# Mutations in a minibinder against a DUF2288 protein

Our target was a DUF2288 domain-containing protein from Gammaproteobacteria.

Target sequence: MTTCPIPSRPAPCWIESRVRRKAEVTRVAPDTDVSLDDLLNAQTGRIGWPELARHFARGAVIVVRPGQDLVAVAKCLVEDRESQLSEWFESGHIRRAQDEDARLWQEADAEFWAVVVAPWVLVQER

Starting binder: SEARRQELRDRLALMRKIYENDLRDYKRLLARIAREGGSEDALREAREIKRGLKIQRLIMKMIQKEINA

Every structure, and every verdict on binding, came from computation rather than measurement.

## Alanine in place of Ile49, leucine in place of Gln56

We began on the binder's second helix, where Ile49 and Gln56 grazed target Trp14, and Gln56 also brushed Trp120. Together, the mutations were predicted to be highly beneficial for binding, and this mutant became our template.

The binder shifted, with Leu56 against target Trp120 and Ala49 making no lasting contact. Leucine plausibly suited the aromatic ring better than a polar amide, although neither mutation was tested alone.

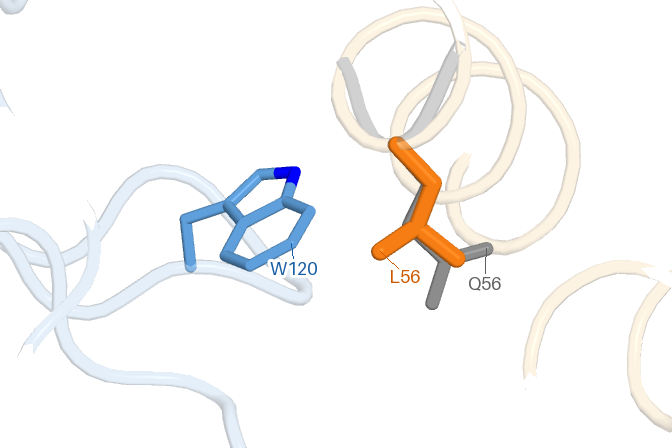
Leucine in place of Gln56 beside target Trp120, with the old side chain gray, the new one orange and the target's residues blue. Each close-up shows one of several predicted models, with close polar atoms joined by dashes; only those that persist from model to model count as bonds in the text.

## Arginine in place of Lys54

On the same helix, Lys54 formed a salt bridge with target Asp80. The arginine mutant showed poorer predicted binding, so lysine stayed. Arginine bridged to both Asp80 and Glu82 on the target, an apparent gain that left the result unexplained.

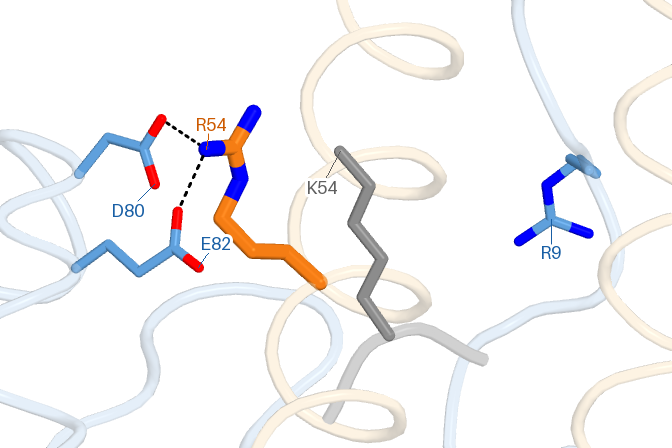
Arginine in place of Lys54, near target Asp80 and Glu82.

## Valine in place of Leu58

One turn along, Leu58 rested against target Glu82. The valine mutant's modelled binding fell short of the template's. Valine touched target Glu82, Ser86 and Phe89 as the binder moved, but its shorter, branched side chain may have fitted less snugly or favored the helix less.

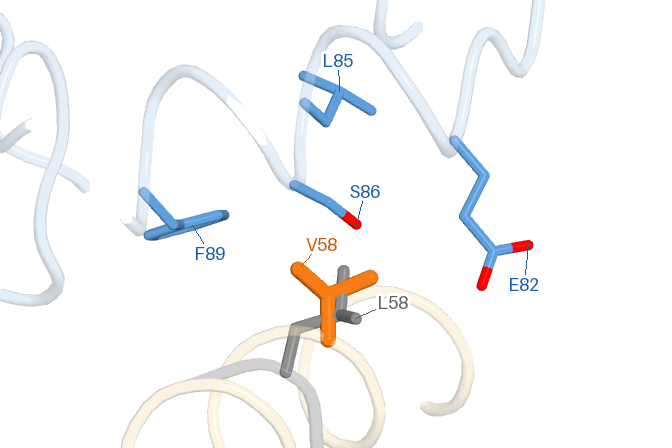
Valine in place of Leu58, among target Glu82, Leu85, Ser86 and Phe89.

## Asparagine in place of Arg11, valine in place of Gly52

Arg11, on the first helix, lay against target Gln98, while Gly52, on the second, skimmed target Pro119 and Trp120. This pair was predicted to be severely detrimental to binding.

No reliable bound arrangement emerged. Valine may have needed room that glycine had not, but the two mutations could not be separated here.

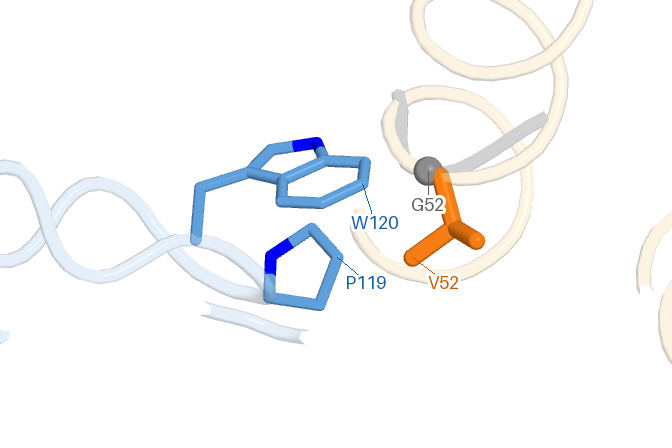
Valine in place of Gly52, overlaid on the template's pose by target Pro119 and Trp120.

## Threonine in place of Gly52

Next, that same glycine facing target Pro119 and Trp120 was changed alone. The threonine mutant showed much poorer computed binding.

Threonine still only grazed those residues, but the binder moved and its Arg51 lost contact with target Pro119. Like valine, threonine branches beside the backbone, so both probably hindered the helix's close approach.

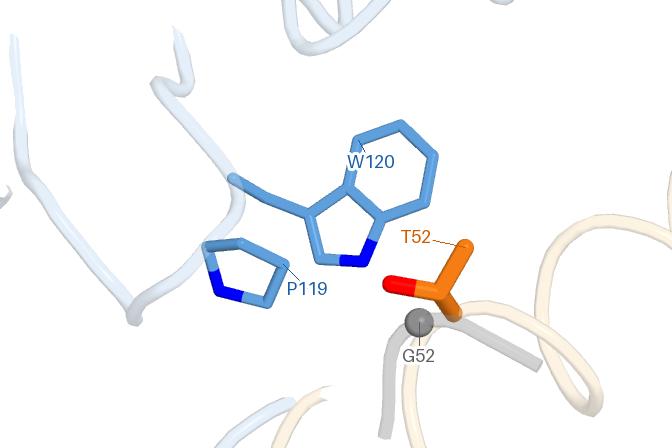
Threonine in place of Gly52, facing target Pro119 and Trp120.

## Valine in place of Met62

Farther down the second helix, Met62 leaned on target Phe89 and Glu90. With valine there, predicted binding surpassed the template's, and the mutation was carried forward. Valine kept both partners in a shifted pose, so the contacts offered no clear explanation.

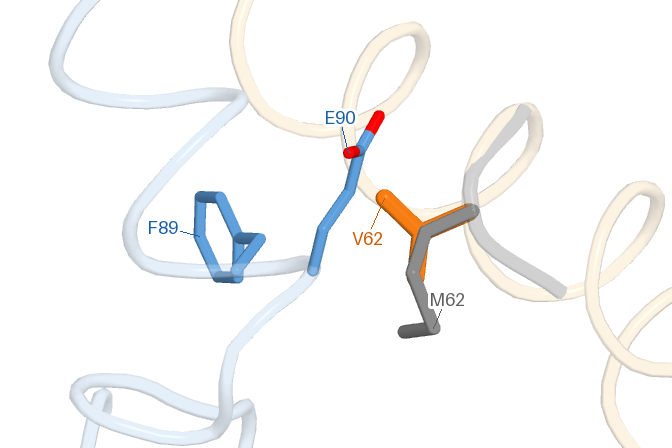
Valine in place of Met62, against target Phe89 and Glu90.

## Asparagine in place of Glu40, leucine in place of Glu48

Of these second-helix glutamates, Glu40 had no stable target partner and Glu48 touched target Ala118. Replacing both was predicted to harm binding greatly.

Leu48 still met Ala118 and Asn40 stayed free, although the binder moved. The mutant had lost two negative charges, but its contacts did not reveal which mutation mattered, or why.

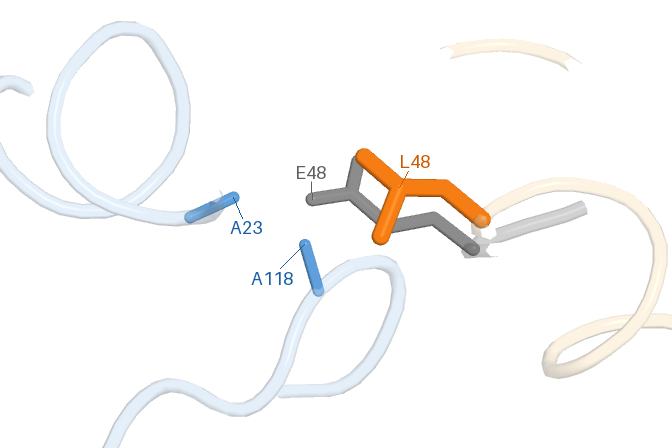
Leucine in place of Glu48, with target Ala23 and Ala118.

## Glutamine in place of Ile18

Back on the first helix, Ile18 made glancing contact with target Arg96. The glutamine mutant showed better predicted binding and became the template.

In the altered pose, glutamine merely brushed target Pro5. A polar side chain may have suited this peripheral site, though no firm contact accounted for the gain.

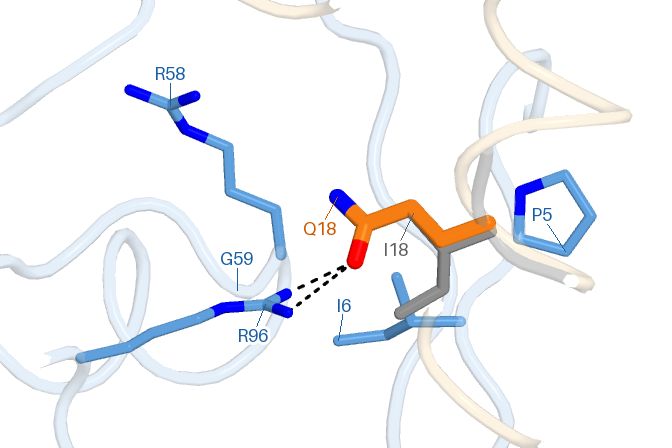
Glutamine in place of Ile18, with target residues including Pro5 and Arg96.

## Alanine in place of Leu14

A turn earlier, Leu14 had no lasting hold on the target. The alanine mutant's computed binding paralleled that of the template, which was retained. Alanine found no partner either, suggesting that the interface did not need bulk here.

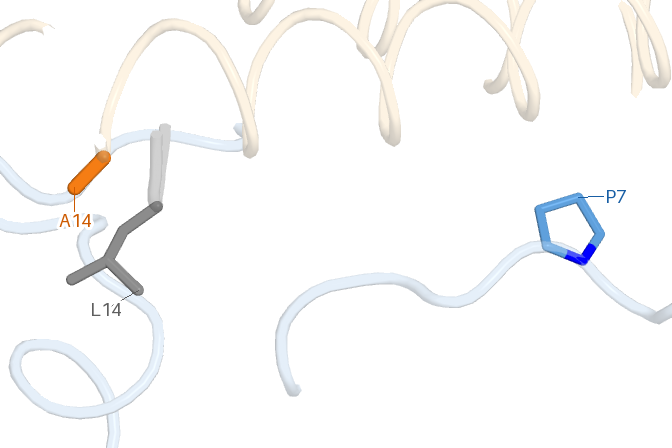
Alanine in place of Leu14, with target Pro7.

## Tyrosine in place of Ile59

On the second helix, Ile59 sat against target Phe89 and Arg96. Tyrosine was predicted to be strongly detrimental to binding. It reached the same residues, but the binder shifted, perhaps because the large, rigid ring could not settle into isoleucine's space.

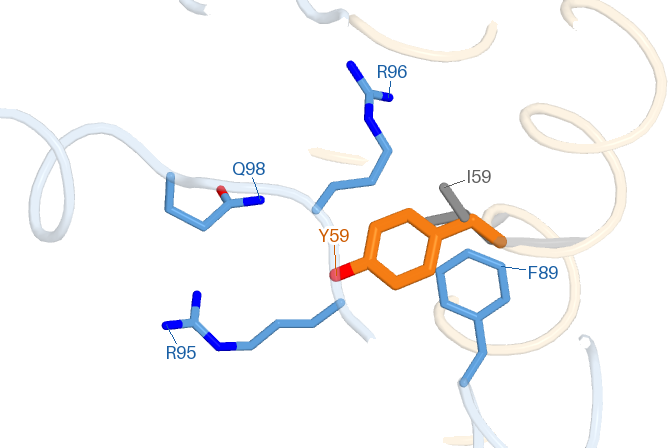
Tyrosine in place of Ile59, near target Phe89 and Arg96.

## Glutamine in place of Glu7

Glu7, on the first helix, lay near another negative charge, target Glu100. The glutamine mutant showed essentially unchanged predicted binding and was not kept. Glutamine removed the like-charge pairing without forming a steady contact, so any repulsion had probably cost little.

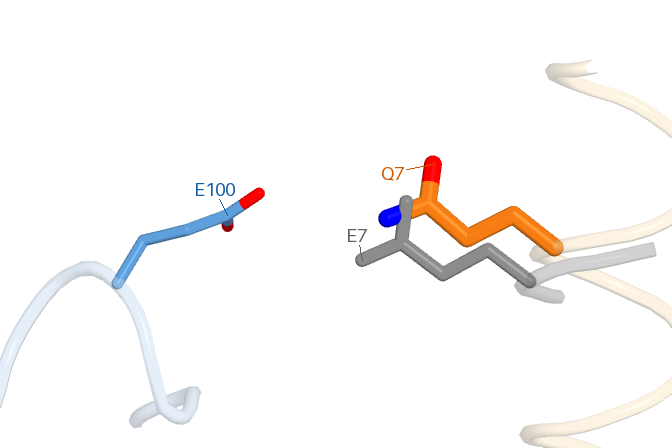
Glutamine in place of Glu7, with target Glu100.

## Glutamate in place of Arg11, methionine in place of Lys54 and Val62

Here both helices changed. Arg11 had hydrogen-bonded to target Gln98, Lys54 had bridged to target Asp80 and Glu82, and Val62 had touched target Phe89 and Glu90. In modelled binding, this mutant outperformed the template, and all three mutations were adopted.

Glu11 formed a salt bridge with target Arg96, and binder Arg4 took over bonding to Gln98. Met54 settled against target Glu82 and Leu85, while the restored Met62 kept valine's partners. Charge pairing and nonpolar packing may both have helped, but no single mutation could claim the credit.

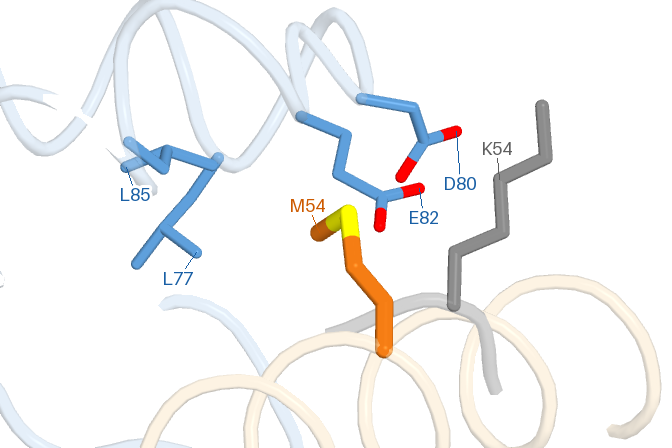
Methionine in place of Lys54, among target Leu77, Asp80, Glu82 and Leu85.

## Aspartate in place of Leu58

By now, binder Leu58 nestled among target Glu82, Leu85, Ser86 and Phe89. Aspartate was predicted to be very damaging to binding, and the complex could not be modelled with confidence. Burying a negative charge against nonpolar side chains, next to a glutamate, was the likely problem.

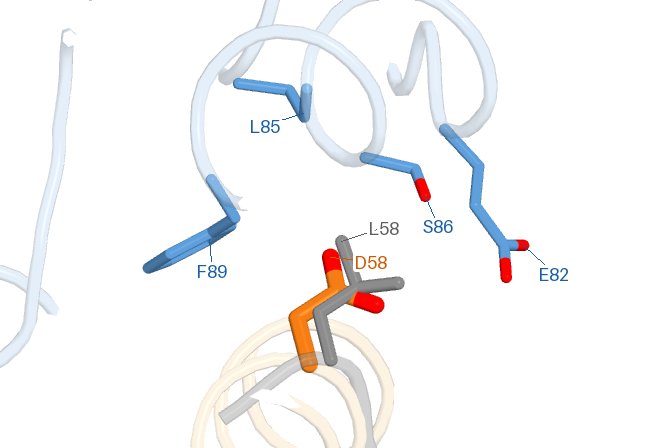
Aspartate in place of Leu58, overlaid on the template's pose among target Glu82, Leu85, Ser86 and Phe89.

## Lysine in place of Met54, aspartate in place of Ile55, leucine in place of Ile59

Midway along the second helix, Met54 touched target Glu82 and Leu85. Both isoleucines met target Phe89 and Trp120, with Ile55 also reaching Leu77 and Ile59 reaching Arg96. This mutant showed far poorer computed binding.

The binder had no dependable placement. I would suspect Asp55 most, since it brought charge to a hydrophobic patch, but it was never tested alone.

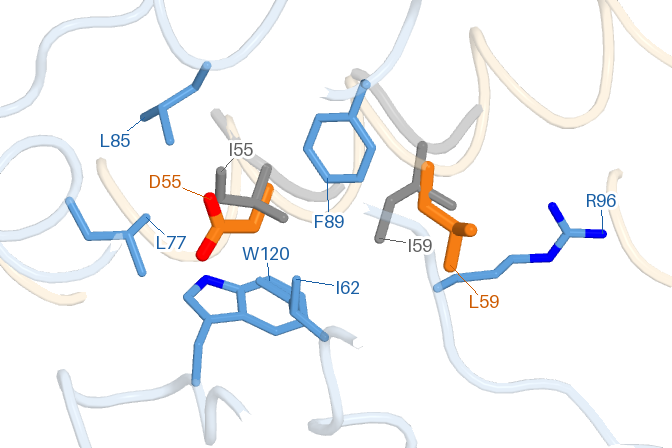
Aspartate in place of Ile55 and leucine in place of Ile59, overlaid on the template's pose near target Leu77, Phe89, Arg96 and Trp120.

## Asparagine in place of Arg57

Nearby, binder Arg57 formed a salt bridge with target Glu82. The asparagine mutant's predicted binding roughly matched the template's, and arginine remained. That bridge vanished, as did one between binder Lys61 and target Glu90, suggesting that neither contributed much.

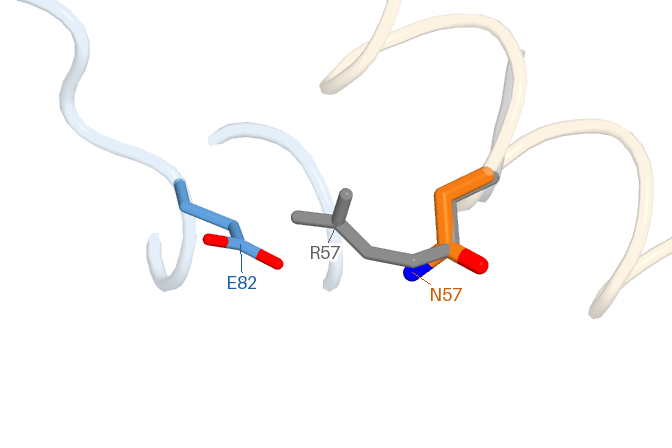
Asparagine in place of Arg57, with target Glu82.

## Phenylalanine in place of Glu48

We then returned to binder Glu48, still resting on target Ala118. Phenylalanine was predicted to be neutral for binding and was not adopted. The ring met the same alanine in a shifted pose, apparently gaining nothing from its extra nonpolar surface.

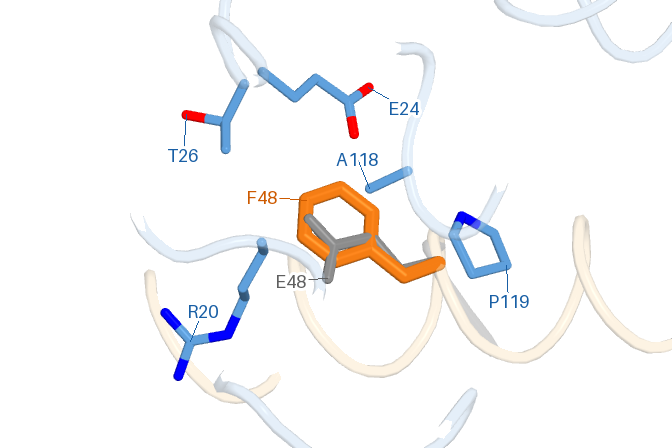
Phenylalanine in place of Glu48, with target residues including Ala118 and Pro119.

## Aspartate in place of Glu11, lysine in place of Arg51, leucine in place of Arg57

Binder Glu11 and Arg57 paired with target Arg96 and Glu82, respectively. Binder Arg51 lay against target Leu77, Val117, Pro119 and Trp120, bridged to Asp80, and hydrogen-bonded to the backbone of Leu77 and Ala118. The triple mutant showed weaker predicted binding.

Lys51 kept its salt bridge, but traded the bond to target Ala118 for one to Val78 and stopped packing against Pro119 and Trp120. Asp11 retained only its bridge, Leu57 had no partner, and binder Glu66 parted from target Arg96. Losing the broad, flat end of Arg51 may have mattered, although the other mutations could have contributed.

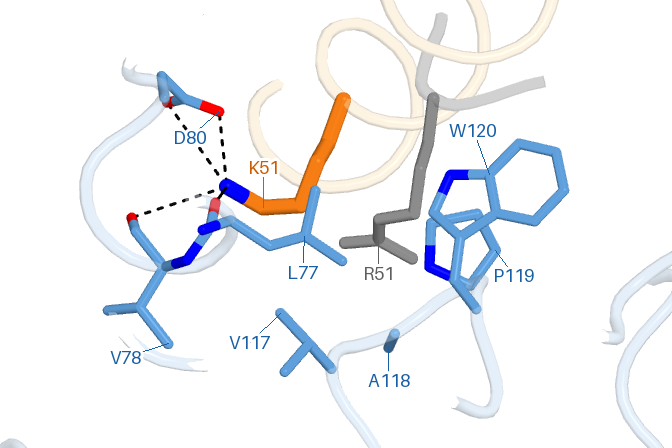
Lysine in place of Arg51, among target Leu77, Val78, Asp80 and Val117 through Trp120.

## Isoleucine in place of Glu66

Near the second helix's end, Glu66 formed a salt bridge with target Arg96. In computed binding, the isoleucine mutant underperformed the template.

Isoleucine made no stable contact, and as the binder shifted, its Glu11 lost the bridge to Arg96 and its Arg4 the bond to target Gln98. Glu66 had probably helped hold that polar network together.

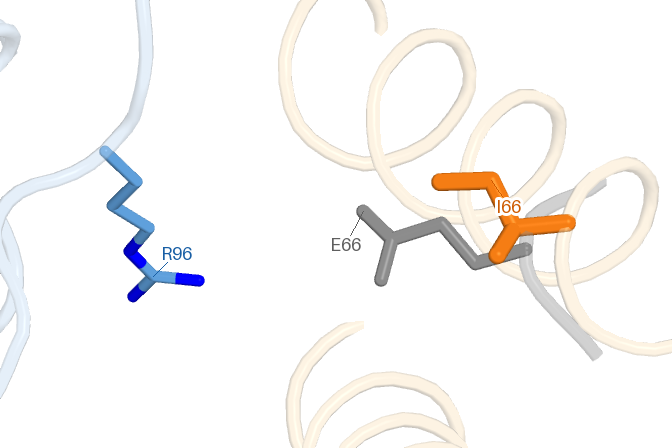
Isoleucine in place of Glu66, with target Arg96.

## What the predictions favored

The best design carried glutamate in place of Arg11, glutamine in place of Ile18, alanine in place of Ile49, methionine in place of Lys54 and leucine in place of Gln56. Its interface was confidently modelled, and its predicted binding was far better than the starting binder's.

Final binder: SEARRQELRDELALMRKQYENDLRDYKRLLARIAREGGSEDALREAREAKRGLMILRLIMKMIQKEINA

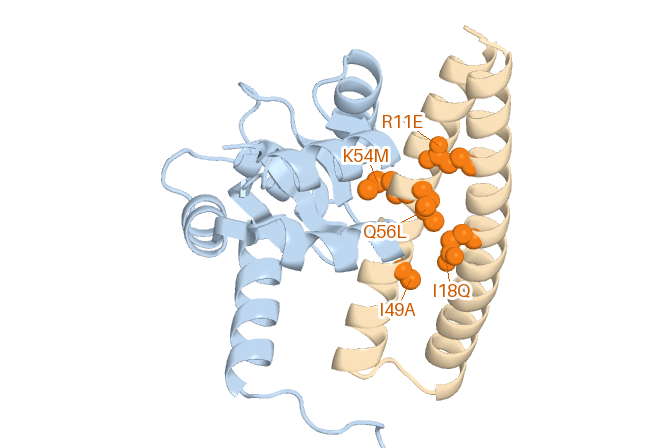
The final complex, with the target pale blue, the binder pale orange and side chains differing from the start as orange spheres.

So what did this target want? The predictions favored a nonpolar second-helix face, here Met54, Ile55, Leu56, Leu58, Ile59 and Met62, covering target Leu77, Leu85, Phe89 and Trp120. Valine also served at position 62, and beat methionine when compared alone. Around that face, they favored Arg51 reaching the target's backbone and Asp80, glutamates at 11 and 66 pairing with target Arg96, and glutamine at 18.

Binder positions 7, 14, 48 and 57 tolerated the single mutations tried. The predictions argued against branched side chains at Gly52, valine or aspartate at Leu58, tyrosine at Ile59, removing the charge at Glu66 and, less certainly, introducing one at Ile55.